# Side-chain swaps in a nanobody against a STAS/SEC14 domain protein

The target was a STAS/SEC14 domain-containing protein from Salinivirgaceae.

Target sequence: MPQVYLNTAYCRIELDEDIKAVIIEWFGAPKSESFRSACLLVTKALKENGYSRVLTDNTNAVIFKREDQQWLNEVWLPEAEAAGYRASATIIKKDPFVRFAVDNIVKDRDNVKFLNQRFESREEARSWLKTLVL

Starting nanobody, numbered sequentially along the chain: QVQLVESGGGLVQSGDSLRLSCTASGRLSRFLFVGWYRQAPGKRRELVADIVLSGIILYADSVKGRFTISRDNTKDTVYLQMNSLKPEDTAVYYCNAWRRGGYANYWGKGTQVTVSS

Structure prediction before any mutation:
Amino acid sequence: MPQVYLNTAYCRIELDEDIKAVIIEWFGAPKSESFRSACLLVTKALKENGYSRVLTDNTNAVIFKREDQQWLNEVWLPEAEAAGYRASATIIKKDPFVRFAVDNIVKDRDNVKFLNQRFESREEARSWLKTLVL
Amino acid sequence: QVQLVESGGGLVQSGDSLRLSCTASGRLSRFLFVGWYRQAPGKRRELVADIVLSGIILYADSVKGRFTISRDNTKDTVYLQMNSLKPEDTAVYYCNAWRRGGYANYWGKGTQVTVSS
Repeated sequence: MPQVYLNTAYCRIELDEDIKAVIIEWFGAPKSESFRSACLLVTKALKENGYSRVLTDNTNAVIFKREDQQWLNEVWLPEAEAAGYRASATIIKKDPFVRFAVDNIVKDRDNVKFLNQRFESREEARSWLKTLVL
Repeated sequence: QVQLVESGGGLVQSGDSLRLSCTASGRLSRFLFVGWYRQAPGKRRELVADIVLSGIILYADSVKGRFTISRDNTKDTVYLQMNSLKPEDTAVYYCNAWRRGGYANYWGKGTQVTVSS
């Protein structure tokens, strides 16, 4: 049984021990407090388990608020990287607007080695994460 | 540094209730997460319940409906009310807190809960 950190109507967070990743799946559009609390729990899960990979499944998500995207990039991401976060696999639909919003989250790697890739399926995302040497 | 002191563990029978307490030496508002983990012999330490600074409460599926976490900010104390206890709940229960910024974390020494059939 995978270790589950969160299982609510808006979000599921669990471990994938085979690929050493934290898996987060969004459903709908949670309120900012719920969104941010779930993201903080991902960082906790990474640090507790010594994991560096996150798989984010946005298949059933809607576009997150701009303020939350900014918080994710400016506050959450630096803290997560300090906690060991190195690789992001993101599942998104073929919606250009959604792709643009996701692309704006990831920063250039000039001084930090961070790997980011987008996928249309969980299987492809898992396969890519499994190939990484971190 | 912050100290976390647990109390309330003990030996009880299946179906009984216990209430654990965890008192912090500093303000609870300094932490992103304050809650409880447990570890049974030969098993990994697992999250039981957490209170996020935002007020969101998180429970492990195995304890939902039986355990209730709460906090008293005036006493800097977190409680775990454990009802309908089962032998499977037998474990050392640890208070845990994760600091805002930097994600430093602190553990209590643990308190034993033993549930006999």

None of these binders was made or assayed, so all structures and binding changes are predictions.

## 1. F33W and N96F

The first variant combined F33W in CDR1 with N96F in CDR3, and computed binding fell sharply. The nanobody's F33 had rested against L40, L41 and K44 on a target helix, while its N96 only grazed K44. With both enlarged, the nanobody could not be placed reliably. Crowding against the helix was a plausible cause, though neither swap was isolated.

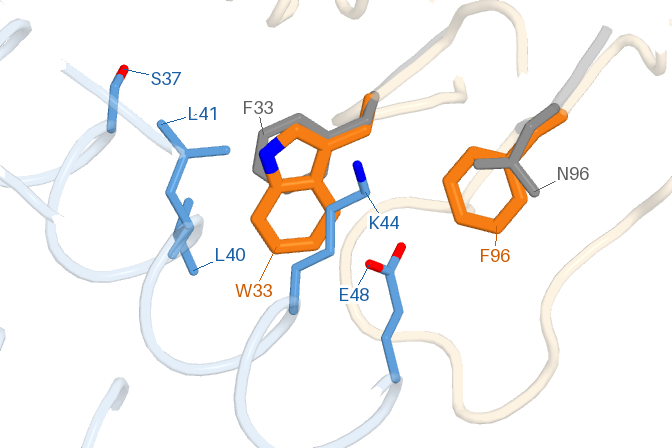
F33W and N96F are shown with old side chains in gray, new ones in orange, and target S37, L40, L41, K44 and E48 in blue. Here and below, any dashes link polar atoms that lie close in one sampled model; a bond that most other predictions lack is treated as absent in the text.

## 2. I56V and Y103F

With I56V in CDR2 and Y103F in CDR3, computed binding went up. The shorter valine settled against target S37, which isoleucine had only brushed. Phenylalanine kept tyrosine's contacts with target T43 and E79, added K44 and K47, and hydrogen-bonded to K47 through its backbone. A ring without the hydroxyl may have suited the lysines' hydrocarbon stems, but either swap could have driven the gain. Both entered the baseline.

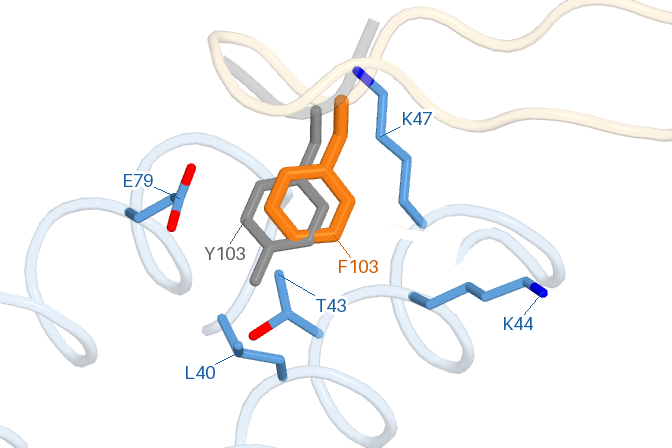
Y103F is shown among target L40, T43, K44, K47 and E79.

## 3. D50G

The CDR2 swap D50G lowered computed binding. Aspartate had formed a salt bridge with target K44, whereas glycine made no lasting contact. The nanobody shifted, gaining framework contacts with target P2 and Q3, while its F33 left target L40 and its Y37 left target E48. The gains apparently did not repay the losses along the helix, and D50 stayed.

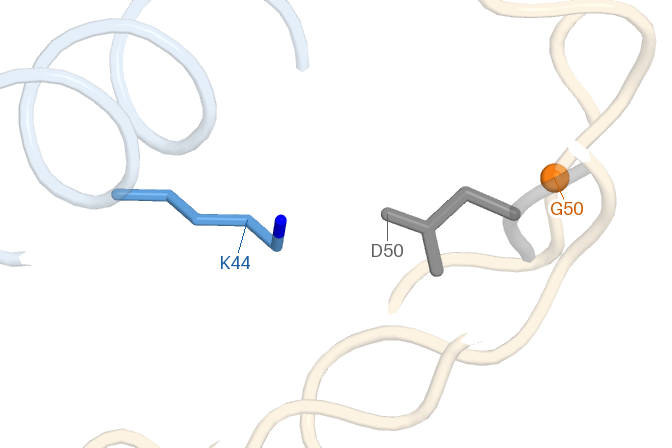
D50G is shown beside target K44.

## 4. V56T and I57K

Computed binding went down when V56T and I57K were made together in CDR2. In the baseline, V56 lay against target S37, and the nanobody's I57 had no stable partner on the target. The swaps added a hydroxyl and a positive charge, but the variant gave no dependable structure of the complex, so contacts could not explain the decline.

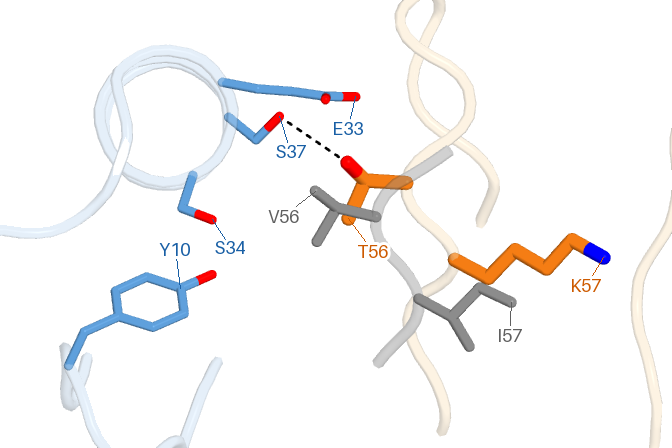
V56T and I57K appear with target Y10, E33, S34 and S37.

## 5. F33Y and S54N

Pairing F33Y in CDR1 with S54N in CDR2 sent computed binding far down. The nanobody's S54 had hydrogen-bonded to target S37, and its F33 had touched target L40, L41 and K44. No trustworthy binding arrangement emerged afterward. A hydroxyl next to the leucines may have been costly to bury, or the longer asparagine may have spoiled the hydrogen bond.

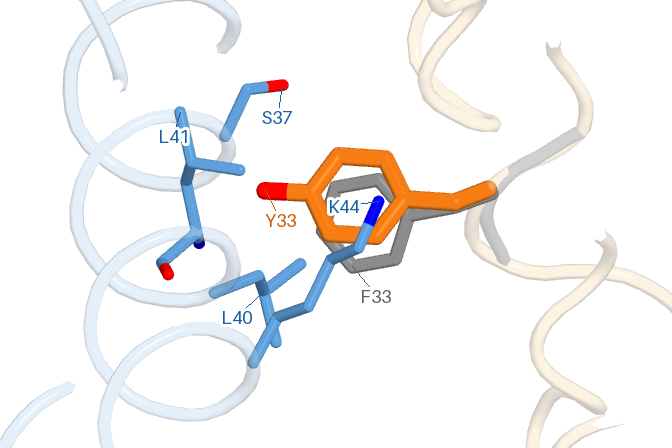
F33Y, overlaid on the earlier design's pose, is shown with target S37, L40, L41 and K44.

## 6. W98Y

On its own, W98Y in CDR3 raised computed binding greatly. Tryptophan had spanned target K44, K47 and E48, while tyrosine touched only K44. The nanobody repositioned, bringing framework R44 against target Q3 and framework L47 against target Y5, and its N96 gained a hydrogen bond to target K44. Meanwhile its Y37 parted from target E48, and its D50 lost the salt bridge to target K44.

The smaller ring probably allowed a better overall seating, in which that salt bridge was dispensable. This variant became the baseline.

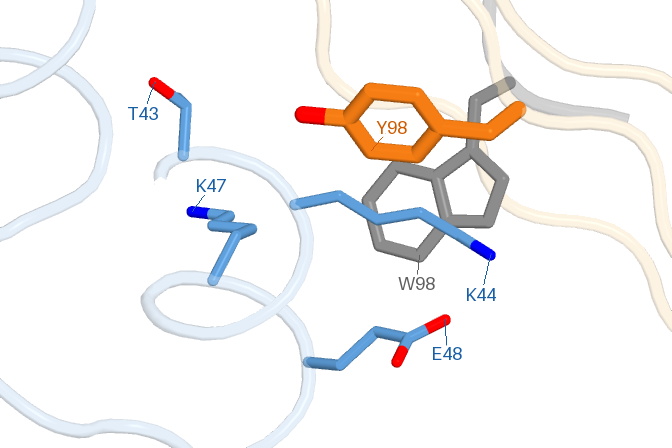
W98Y is drawn with target T43, K44, K47 and E48.

## 7. Y98L

Changing the same CDR3 position again, with Y98L, brought a steep drop in computed binding. Tyrosine had lain against target K44, but with leucine the nanobody's placement was uncertain. A flat ring may have supported the long lysine side chain better than a branched aliphatic group could. Y98 was kept.

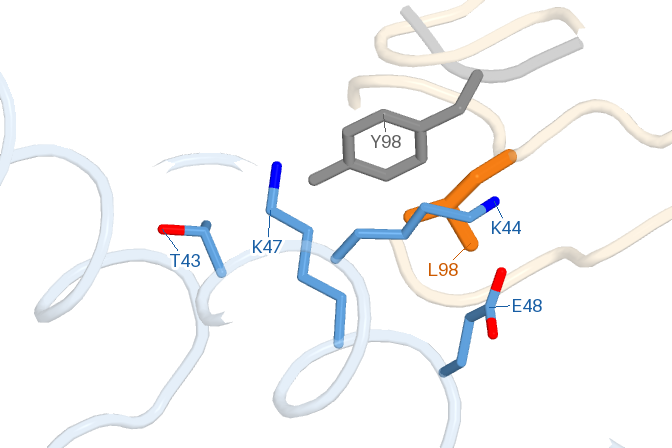
Y98L appears beside target T43, K44, K47 and E48.

## 8. R100S and N105S

Computed binding rose with the CDR3 swaps R100S and N105S. Arginine had contacted target L40 and formed a salt bridge with target E79, which its replacement merely skimmed. At position 105, serine preserved the hydrogen bond to target E48 and also nestled against that residue. Framework L47 additionally reached target L6.

Exposed salt bridges often contribute little because water competes for the charges, so a closer fit may have outweighed this loss. The two serines joined the baseline, their separate effects unknown.

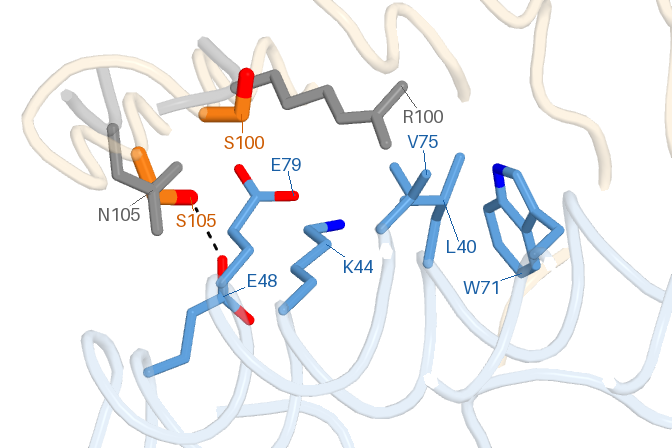
R100S and N105S are shown with target L40, K44, E48, W71, V75 and E79.

## 9. L58G

The swap L58G in CDR2 cut computed binding severely. Leucine had bridged L6 on a target strand and S37 on the target helix, and without it no reliable complex was predicted. Glycine probably left a hydrophobic gap and may also have loosened the nanobody's backbone.

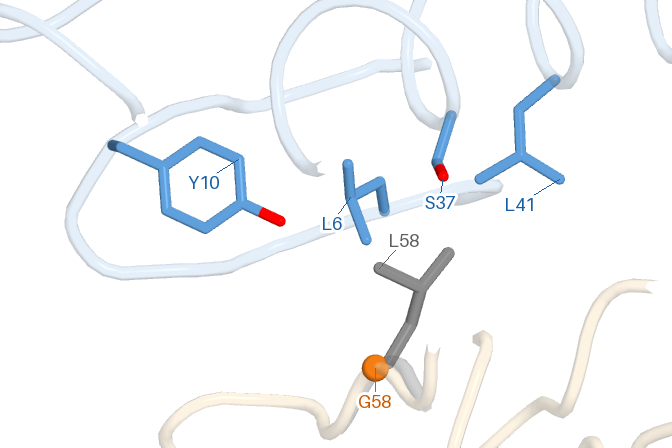
L58G, superimposed on the earlier design's pose, is shown with target L6, Y10, S37 and L41.

## 10. L58E and S100G

A variant carrying L58E in CDR2 and S100G in CDR3 showed much lower computed binding. Glutamate hydrogen-bonded to target Y10 and S37 but lacked leucine's packing against target L6. Glycine had no persistent contact, and the nanobody's F103 came away from target K47, E79 and A82, although its G102 and W107 picked up target K47 and E48, respectively. A charge in a partly hydrophobic site, a more flexible CDR3, or both could have outweighed the new hydrogen bonds.

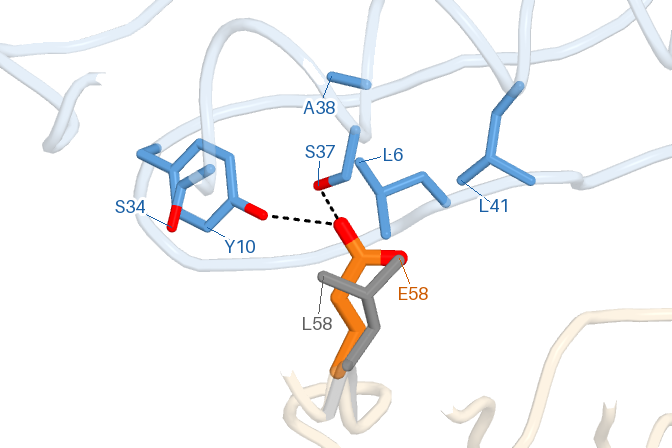
L58E is drawn among target L6, Y10, S34, S37, A38 and L41.

## 11. L58I and Y98M

Together, L58I in CDR2 and Y98M in CDR3 reduced computed binding. Isoleucine kept target S37 but touched L41 in place of L6, and methionine reached target K47 as well as K44. Despite some added packing elsewhere, the nanobody's L32 lost target L40, its L47 lost target L6, and its Y37 no longer hydrogen-bonded to target K44. Both new residues were hydrophobic, which suggested that shape mattered too.

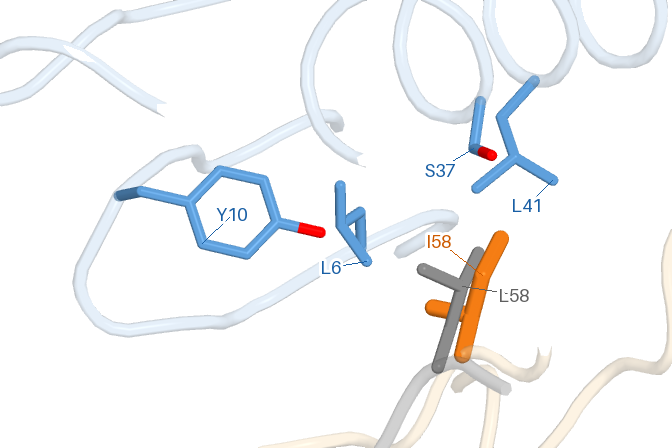
L58I is shown near target L6, Y10, S37 and L41.

## 12. F33W and Y98W

Computed binding plunged with F33W in CDR1 and Y98W in CDR3. Both baseline rings had leaned on target K44, and the tryptophan variant could not be positioned with confidence. The result fitted the earlier advantage of tyrosine at position 98 and suggested limited room near the lysine, although F33W was again not tested alone.

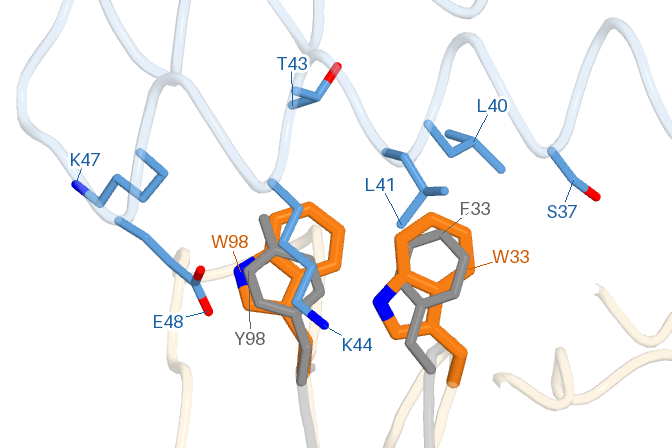
F33W and Y98W appear with target S37, L40, L41, T43, K44, K47 and E48.

## 13. F33M and L58V

The combination of F33M in CDR1 and L58V in CDR2 took computed binding down. Methionine held on to target L40 and L41 but missed K44, and valine only brushed target L6, Y10 and S37. CDR3 gained backbone hydrogen bonds to target K47, yet the nanobody's L32, L47 and F103 each lost some packing. One or both of the smaller side chains seemed to leave the interface underfilled.

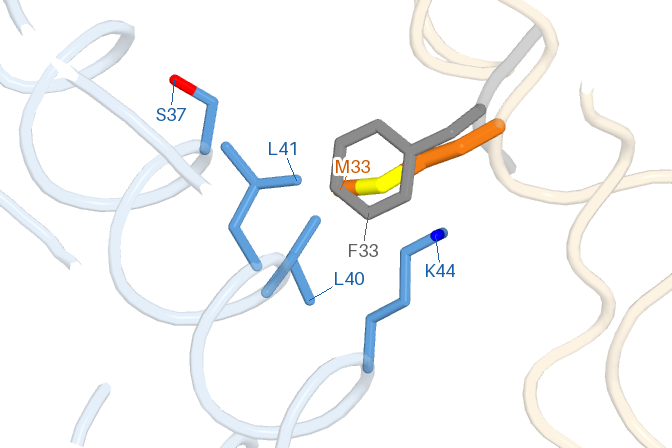
F33M is shown alongside target S37, L40, L41 and K44.

## 14. V56T and Y98F

With V56T in CDR2 and Y98F in CDR3, computed binding was essentially unchanged. Valine had rested on target E33, whereas threonine made only glancing contact with target E33 and S37. Phenylalanine retained target K44 and added K47, while the nanobody's F103 lost target E79. Unless the swaps offset each other, the ring at position 98 mattered more than its hydroxyl. The baseline stood.

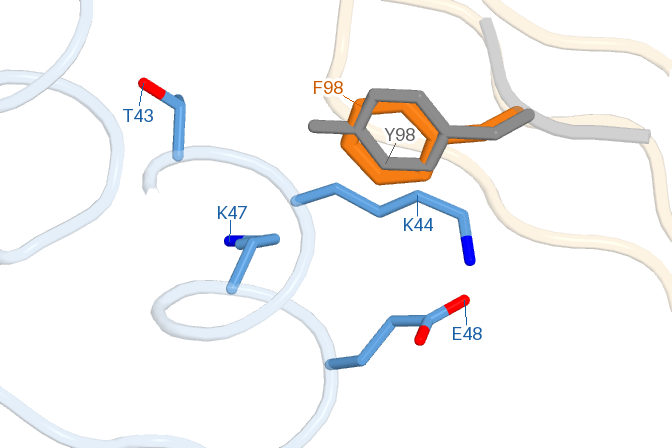
Y98F is drawn next to target T43, K44, K47 and E48.

## 15. Y98N and S105A

A large fall in computed binding followed the CDR3 swaps Y98N and S105A. Asparagine still touched target K44 and even hydrogen-bonded to it, but alanine, having no hydroxyl, lost serine's hold on target E48. The nanobody moved, and its Y37 traded target P2 for new contacts with target K44 and E48, while framework packing near the target's N-terminus thinned. Losing the ring, the hydroxyl or both may have unsettled the fit.

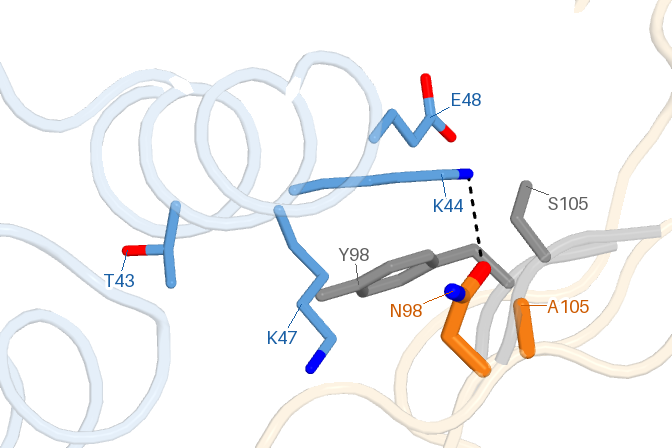
Y98N and S105A are shown with target T43, K44, K47 and E48.

## 16. Y98L

Repeated on the baseline that now carried S100 and S105, Y98L lowered computed binding. Leucine contacted target K44 as tyrosine had, but the nanobody's F103 moved from target A82 and A83 to T43 and K44. The decline was milder than in variant 7, yet both results suggested that leucine could not fully replace the ring, perhaps because the ring also helped position the rest of CDR3.

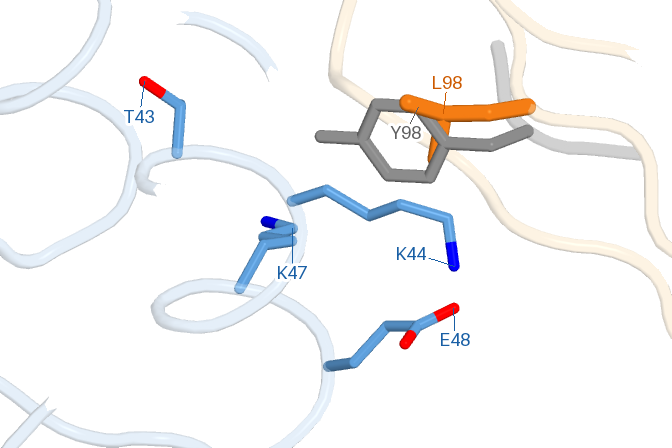
Y98L is shown among target T43, K44, K47 and E48.

## The resulting design and the target's preferences

The best design was variant 8, carrying I56V, W98Y, R100S, Y103F and N105S. Its computed binding was far above that of the starting nanobody, and its interface was predicted with confidence.

Final sequence: QVQLVESGGGLVQSGDSLRLSCTASGRLSRFLFVGWYRQAPGKRRELVADIVLSGVILYADSVKGRFTISRDNTKDTVYLQMNSLKPEDTAVYYCNAYRSGGFASYWGKGTQVTVSS

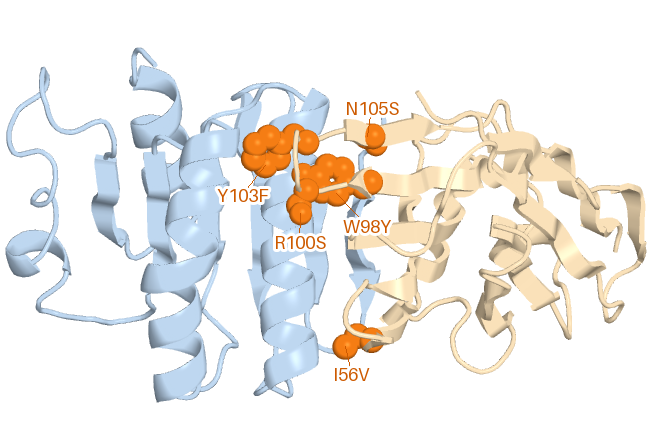
The whole final complex is shown with the target in pale blue, the nanobody in pale orange and the side chains that differ from the start as orange spheres.

The predictions favored a binder that surrounded target K44, with packing from its F33 and Y98 and hydrogen bonds from its Y37 and N96. The nanobody's framework formed another anchor, as its R45, L47 and D61 made backbone hydrogen bonds with target Q3, V4 and N7, though no swap probed those positions.

On the binder, the preferred side chains were phenylalanine at 33 against target L40 and L41, leucine at 58 reaching target L6, and a single aromatic ring at 98. Valine at 56 with phenylalanine at 103, and serines at 100 and 105, were favored as pairs. The binder's F103 lay against target K47, E79, A82 and A83, and its S105 offered a small hydrogen-bonding group to target E48.

The predictions argued most directly against glycine at binder positions 50 and 58, and against tryptophan or leucine at 98. Less certainly, because the swaps came in pairs, they disfavored tryptophan, tyrosine or methionine at 33, glutamate, isoleucine or valine at 58, and methionine or asparagine at 98. Overall, they favored closely fitted side chains over added bulk or hydrogen bonds gained at the expense of packing.